# Substitutions in a minibinder against an Ignatzschineria HEPN protein

The binder covered a mostly helical surface on a HEPN domain-containing protein from Ignatzschineria. Arginines and lysines ran along this surface, interspersed with glutamates, an exposed leucine, a tyrosine and a loop histidine.

Target sequence: MAVKSIDFLNFAEDLFKSASREIEYRNVVSRSYYSSLHLINSFVLNAPKKQQNLINYLCDTKEHLNEKVDSKTLRSFGLRLEQQRRNRVKADYYLHRHLSSYEAKNALKEAKICRALLEKEEDKNI

The minibinder had 64 residues and laid two helices against that site.

Starting binder sequence: MSEEERRRRREESKFKIVQMLYDMIEELPEELHEAEISGDSEAAEILEEIIDIINEIIDEILAD

Predicted complex (target, then binder):
Amino acid sequence: MAVKSIDFLNFAEDLFKSASREIEYRNVVSRSYYSSLHLINSFVLNAPKKQQNLINYLCDTKEHLNEKVDSKTLRSFGLRLEQQRRNRVKADYYLHRHLSSYEAKNALKEAKICRALLEKEEDKNI
Amino acid sequence: MSEEERRRRREESKFKIVQMLYDMIEELPEELHEAEISGDSEAAEILEEIIDIINEIIDEILAD
Repeated sequence: MAVKSIDFLNFAEDLFKSASREIEYRNVVSRSYYSSLHLINSFVLNAPKKQQNLINYLCDTKEHLNEKVDSKTLRSFGLRLEQQRRNRVKADYYLHRHLSSYEAKNALKEAKICRALLEKEEDKNI
Repeated sequence: MSEEERRRRREESKFKIVQMLYDMIEELPEELHEAEISGDSEAAEILEEIIDIINEIIDEILAD
């Protein structure tokens, strides 16, 4: 594998430290989202191929089969990822909107929380 | 209705509340920006605090 999910987050954090332009903050938001997407996608056993399909899968408790964690936890990841996806859509597509350093900082924080929670689940006896 | 069904209903309510909280903070970054460009630093500080509090509540609900 040429890159790992953590590489997206490390890149976003390094970019944020030097950022001063809105395009840089937009990229922090976008890379933070993809870090979480790839992390969660690599963790679930029955992941769909598309981003929106992953969120729908995580949030639809009746579809969870043979997963490593319970459906409540998967749904929580789904809700977090959906919010991060909405922020990424703003960053990538809504060129006329304003996106601030505060939003970029929050996007990094959310991606770090998501990773910490998944690492905690990996430490549990499932 | 069984105790297990009551627990499932409570969990659904928690997730619906989280969705409502995310919807509430969707507009707040724009309001924050408007406060910043108007020079209303007190409003900007309050809006940042509100966003932080809402995210903390979401984290508490999802951790439960």

All structures and binding outcomes described here were computed rather than measured. A script chose the substitutions, and each design was built on and compared with the template, meaning the best design up to that point. Substitutions always refer to the binder.

## 1. D64->K

The binder's last residue, D64, hydrogen-bonded to target K72 through the backbone. With lysine in its place, the design ranked about level with the template and was not kept. The new residue only grazed target K72, which suggested that the terminal hydrogen bond contributed little.

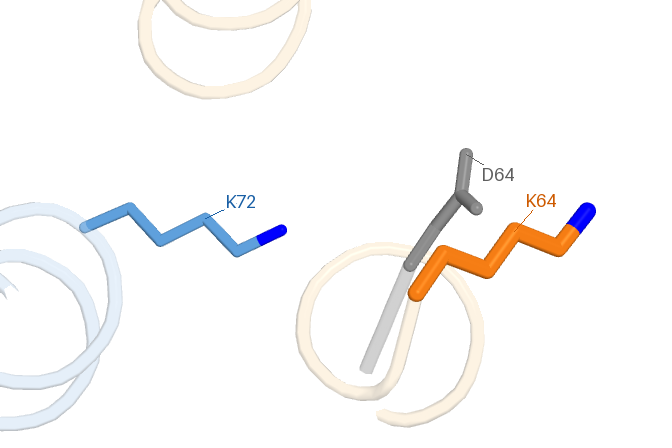
D64->K is shown near target K72, with the old side chain in gray, the new one in orange and target residues in blue. The close-ups each come from a single predicted structure, whose polar contacts are dashed; a bond that most other predictions lack is treated as absent in the text.

## 2. H33->G

H33, in the binder's first helix, rested against target H98 and hydrogen-bonded to it. Glycine here was predicted to impair binding severely. The binder could no longer be placed reliably on the target. Glycine removes the side chain and tends to loosen helices, and either effect may have been responsible.

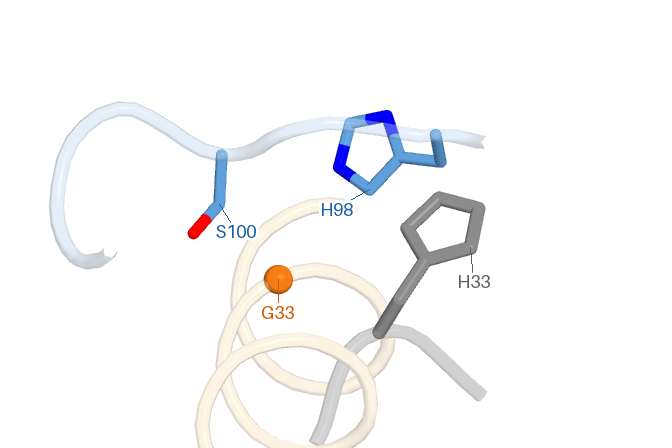
H33->G is shown with target H98 and S100.

## 3. F15->E

Glutamate replaced F15, whose ring extended from the first helix to lie against target K72, R75 and L79. The calculation strongly disfavored this design, and no dependable bound arrangement emerged. Although a carboxylate might pair with the basic residues, it was probably a poor cover for the leucine and the hydrocarbon portions of their side chains.

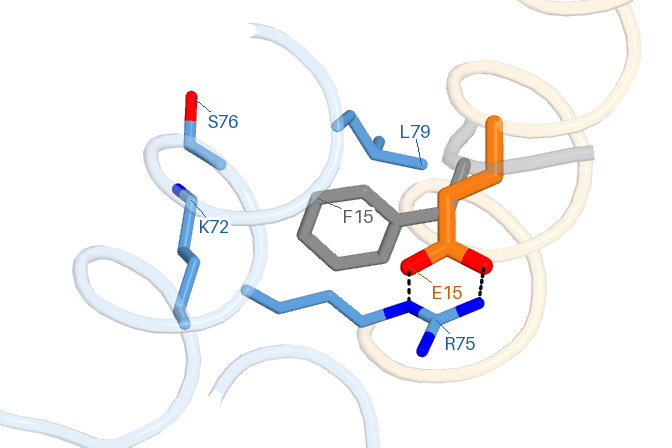
F15->E is shown among target K72, R75, S76 and L79.

## 4. P29->Y

P29, a proline within the first helix, touched target E103 and was changed to tyrosine. The design ranked far higher and became the template.

Y29 lay against target Y102 and E103 and hydrogen-bonded to target N106. Elsewhere, binder E26 gained a hydrogen bond to target Q83, while binder F15 lost contact with target K72, binder Y22 left target L79, and binder H33 lost its hydrogen bond to target H98. The larger ring and its hydroxyl probably fitted this patch better, and removing a proline may also have steadied the helix.

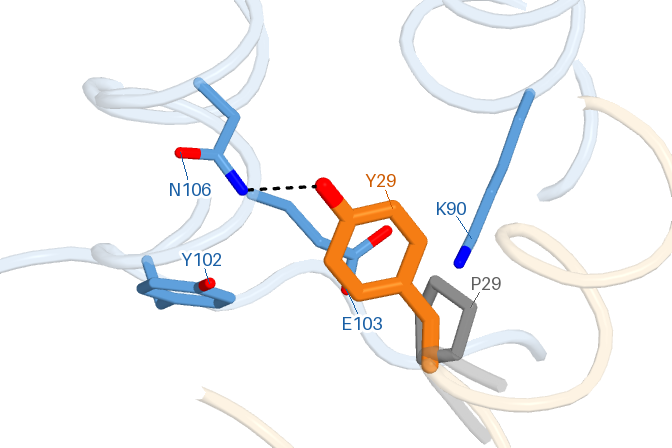
P29->Y is shown with target K90, Y102, E103 and N106.

## 5. Y22->L and E26->K

Leucine replaced Y22, which leaned on target Q83, and lysine replaced E26, which hydrogen-bonded to that glutamine and formed a salt bridge with target R86. Together these first-helix substitutions gave a much poorer predicted binder, with no trustworthy placement on the target. A positive charge facing the arginine was a plausible cause, although this design did not separate the two changes.

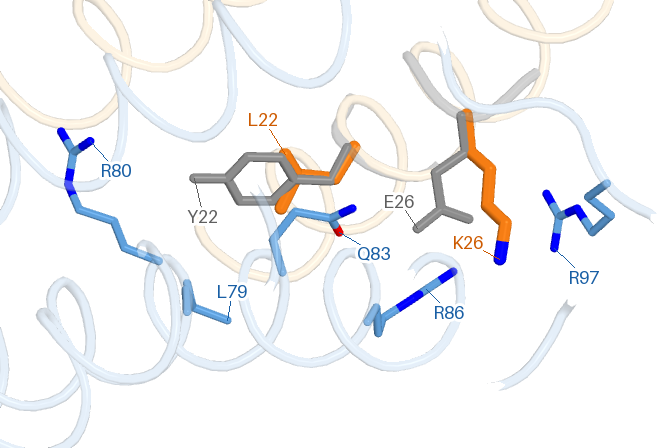
Y22->L and E26->K are laid onto the earlier design's pose, near target Q83 and R86.

## 6. V18->A and Q19->Y

V18 and Q19, first-helix neighbors that both touched target L79, became alanine and tyrosine. The pair underperformed the template in silico.

A18 scarcely reached target L79, whereas Y19 contacted it and also met target E82, forming a hydrogen bond there. Binder Y22 and L62 gained contact with the same leucine, but binder F15 lost it. The rearranged packing may have been less snug, though neither substitution could be blamed alone.

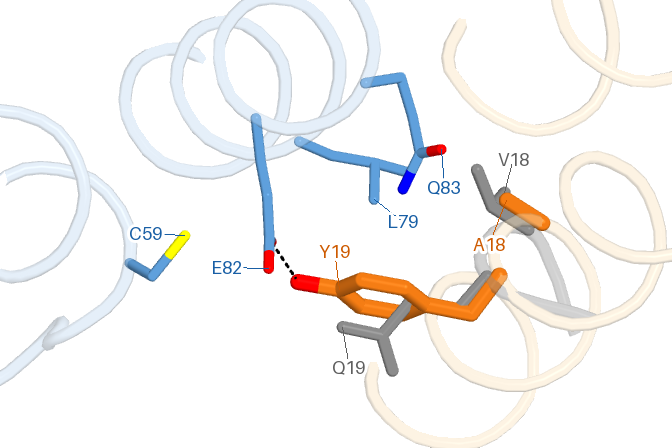
V18->A and Q19->Y are shown with target C59, L79, E82 and Q83.

## 7. Y29->R

Arginine replaced Y29, which sat against target Y102 and E103 and hydrogen-bonded to target N106. This design ranked far lower. R29 exchanged those contacts for a hydrogen bond to target N87, and binder E26 lost its salt bridge to target R86. Binder F15 and Y22 regained contact with target K72 and L79, respectively. Length and hydrogen bonding apparently could not stand in for the fit of the tyrosine ring.

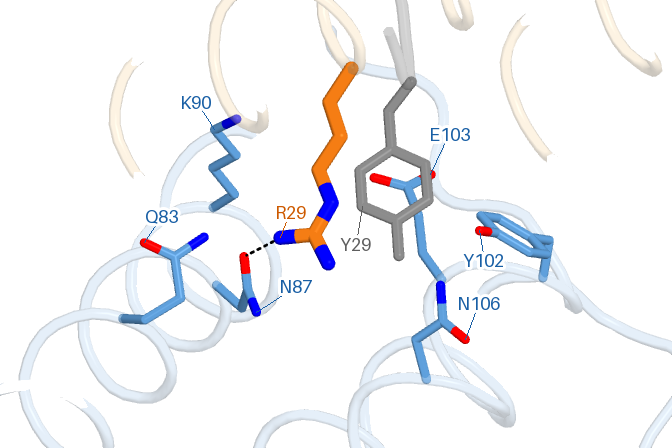
Y29->R is shown with target residues including N87, Y102, E103 and N106.

## 8. D59->L

D59, in the second helix, formed a salt bridge with target R80 but also lay near the like charge of target E110. Changing it to leucine was predicted to impair binding. L59 found a nonpolar contact with target I113. The salt bridge was probably worth more than that contact and the relief of repulsion combined.

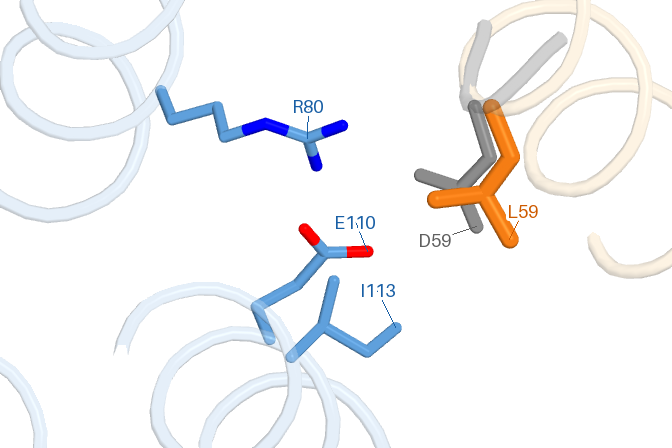
D59->L is shown with target R80, E110 and I113.

## 9. E5->G and Y22->L

In the first helix, glycine replaced E5, which had no lasting contact with the target, and leucine replaced Y22, which rested on target Q83. The calculation favored this design, and both substitutions joined Y29 in the new template.

G5 likewise made no stable contact, while L22 lay against target Q83 and R86. Binder F15 traded target R75 for C59, and binder Q19 left target L79 to hydrogen-bond with target R86. Target Q83 switched its hydrogen bond from binder E26 to binder N55. The smaller leucine may have let the helices settle differently, but a contribution from G5 could not be excluded. The result also pointed to E26->K as the likelier problem in design 5.

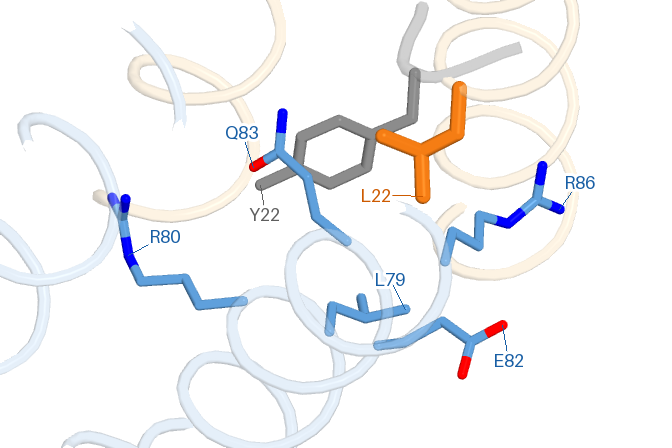
Y22->L is shown with target L79, R80, E82, Q83 and R86.

## 10. E11->M and E26->H

Two first-helix glutamates were changed to methionine and histidine. E11 had lain along target R75 and paired with its charge, while E26 had paired with target R86. The design underperformed by a wide margin in silico, and its position on the target was uncertain. Removing acidic partners from both arginines was a likely reason, with each substitution's share unknown.

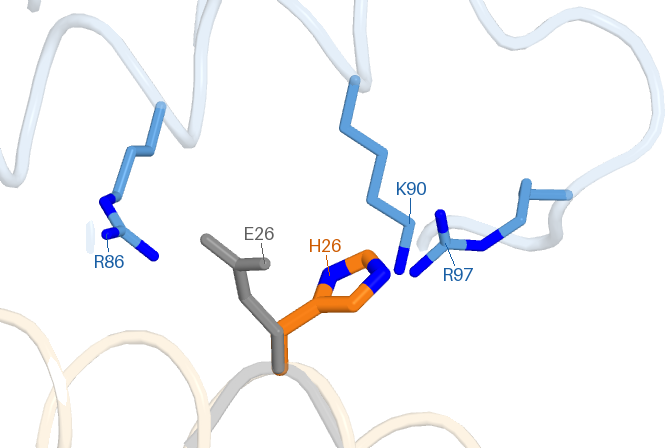
E26->H is laid onto the earlier design's pose, beside target R86, K90 and R97.

## 11. I51->L

I51, in the second helix, pressed against target Y102. Its isomer leucine made a poorer predicted binder. L51 still touched the tyrosine, but binder E48 lost its backbone hydrogen bond to that residue, and binder E30 lost its salt bridge to target K90. Moving the side-chain branch may have shifted this end of the interface enough to disturb its polar contacts.

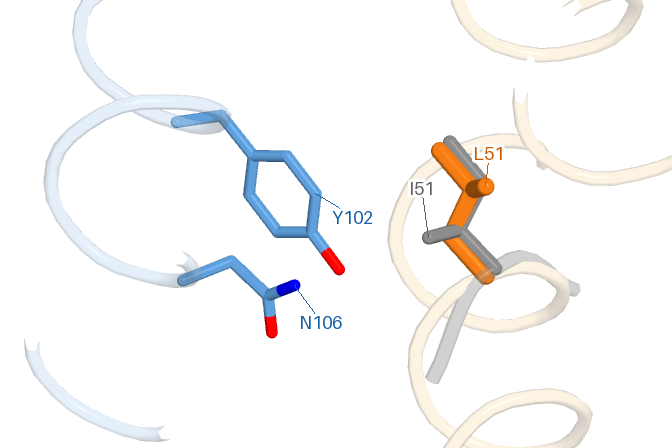
I51->L is shown with target Y102 and N106.

## 12. Q19->K and D23->Y

Lysine and tyrosine replaced Q19 and D23, which held target R86 from the first helix through a hydrogen bond and a salt bridge, respectively. The substitutions were predicted to impair binding greatly, and the model gave no well-defined complex. Either could have contributed, since one brought a positive charge toward the arginine and the other removed a negative one.

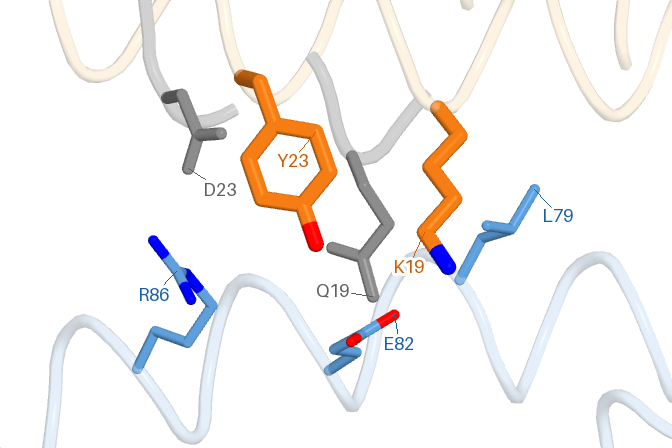
Q19->K and D23->Y are shown with target L79, E82 and R86.

## 13. E26->F and D64->N

E26, a salt-bridge partner of target R86, became phenylalanine, and D64, with its backbone hydrogen bond to target K72, became asparagine. The design ranked much lower and could not be positioned with any certainty. Given the neutral result at position 64 in design 1, loss of the glutamate seemed the more probable cause, though it was not tested alone.

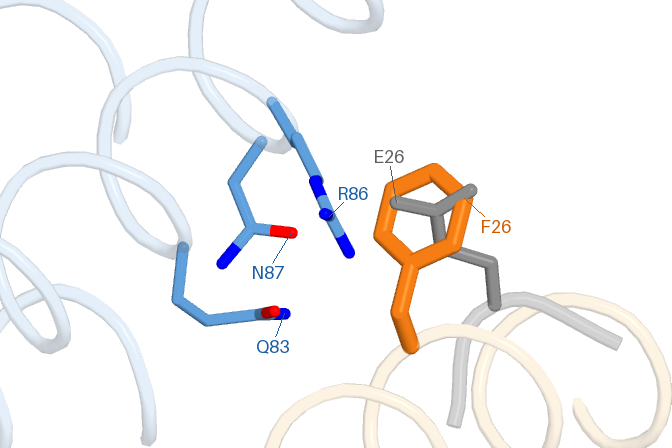
E26->F is shown with target Q83, R86 and N87.

## 14. D23->Y

This time only D23, which paired with the charge of target R86, was changed to tyrosine. The design was heavily disfavored by the calculation, which found no reliable binding geometry. This substitution was therefore sufficient for a setback like that of design 12. Lost charge pairing, added bulk or both could explain it.

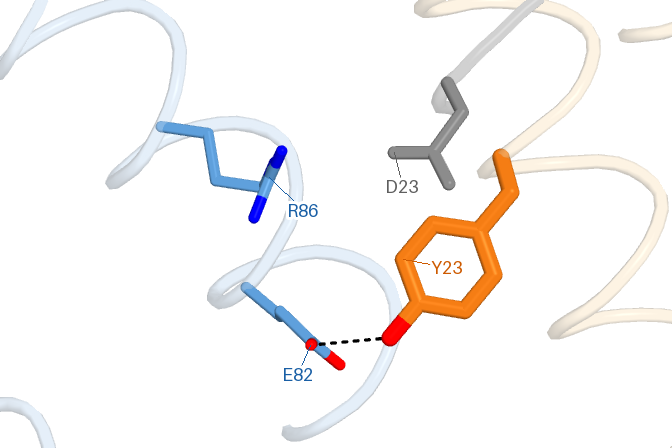
D23->Y is shown with target E82 and R86.

## 15. D64->L

Leucine replaced the terminal D64, which had a backbone hydrogen bond with target K72. Predicted binding was essentially unchanged, and the template stayed as it was. L64 kept the same bond, consistent with an interaction that did not need the aspartate side chain.

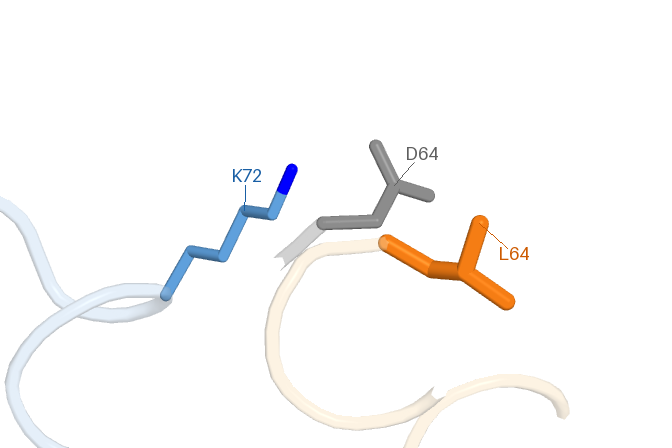
D64->L is shown beside target K72.

## 16. E30->W

E30, in the first helix, formed salt bridges with target K90 and R97. Tryptophan at this position yielded a far poorer predicted binder. W30 made no persistent contact with the target, so the large neutral ring apparently offered this basic patch nothing in return for the lost carboxylate.

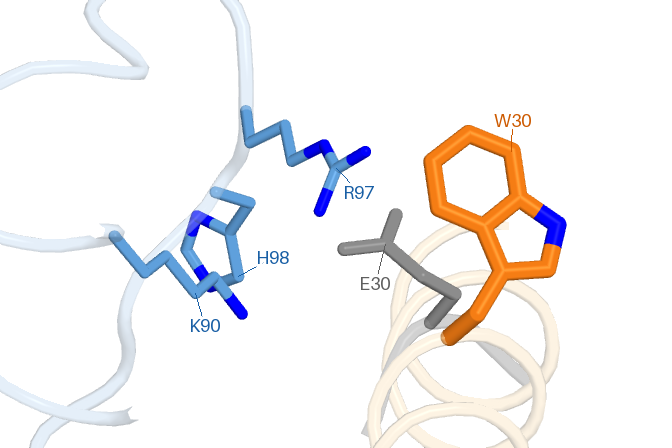
E30->W is shown with target K90, R97 and H98.

## 17. R7->A

R7, early in the first helix, placed a positive charge close to target R75. An alanine there ranked about the same and was not carried forward. A7 had no regular contact with the target. Any repulsion it relieved had probably been weak, perhaps because flexible arginines at an interface edge can turn toward solvent.

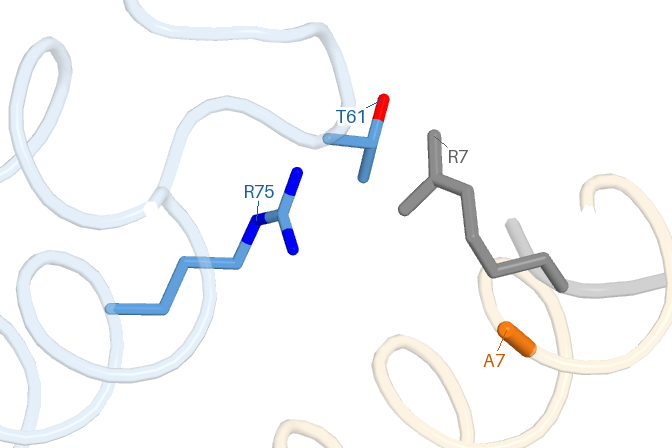
R7->A is shown with target T61 and R75.

## 18. F15->D and Q19->V

Aspartate replaced F15, which covered target C59 and L79, and valine replaced Q19, which hydrogen-bonded to target R86. In silico, the combination greatly underperformed the template.

D15 touched target R75 and L79 and formed a salt bridge with the arginine, but did not reach target C59. V19 only brushed target R86. As in design 3, an acid seemed a poor replacement for the ring, although the lost glutamine hydrogen bond may also have mattered.

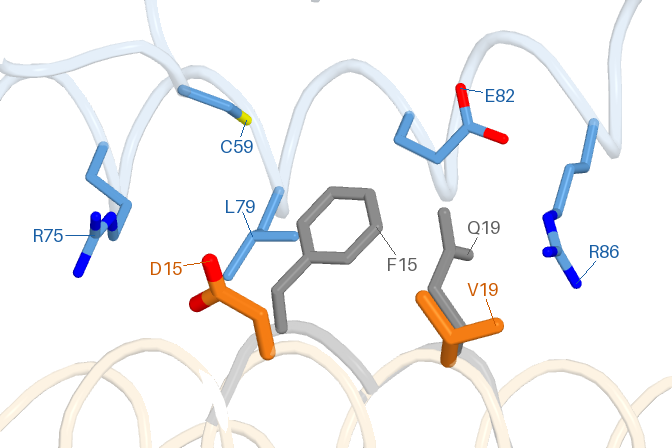
F15->D and Q19->V are shown with target C59, R75, L79, E82 and R86.

## The final design

Design 9 was the best overall, carrying E5->G, Y22->L and P29->Y. It ranked far higher than the starting binder, and its interface was predicted with confidence.

Final binder sequence: MSEEGRRRRREESKFKIVQMLLDMIEELYEELHEAEISGDSEAAEILEEIIDIINEIIDEILAD

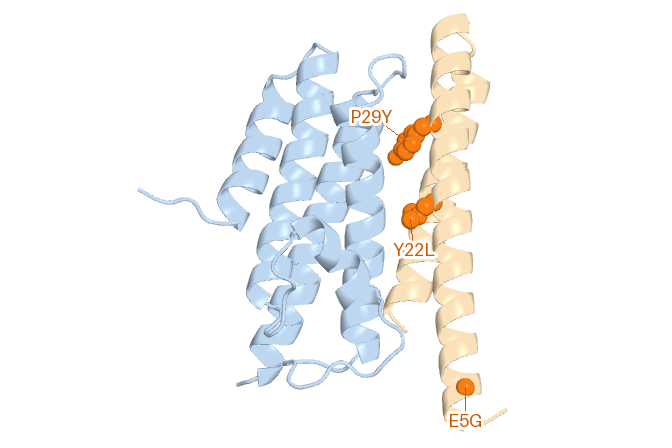
The whole final complex is shown with the target in pale blue, the binder in pale orange and the side chains that differ from the start as orange spheres.

## What this target wants from a binder

The predictions favored acidic side chains facing the target's basic residues: binder D23 at target R86, binder E30 at target K90 and R97, and binder D59 at target R80. Binder E26 probably belonged in this group, since every design lacking it ranked far lower, although each carried a second substitution.

They also favored well-fitted aromatic and nonpolar side chains. Tyrosine at binder position 29, against target Y102, E103 and N106, gave the clearest predicted gain. Binder F15 suited the patch around target L79, binder H33 suited target H98, and isoleucine was preferred to leucine at binder position 51, beside target Y102. Binder L22 was favored together with G5, so its separate value remained unknown.

The changes to avoid, according to the calculation, were trading salt-bridging acids for hydrophobic or aromatic residues, or giving the binder an acid at position 15, arginine at 29 or glycine at 33. Binder positions 7 and 64 tolerated the substitutions tried but offered no predicted gain.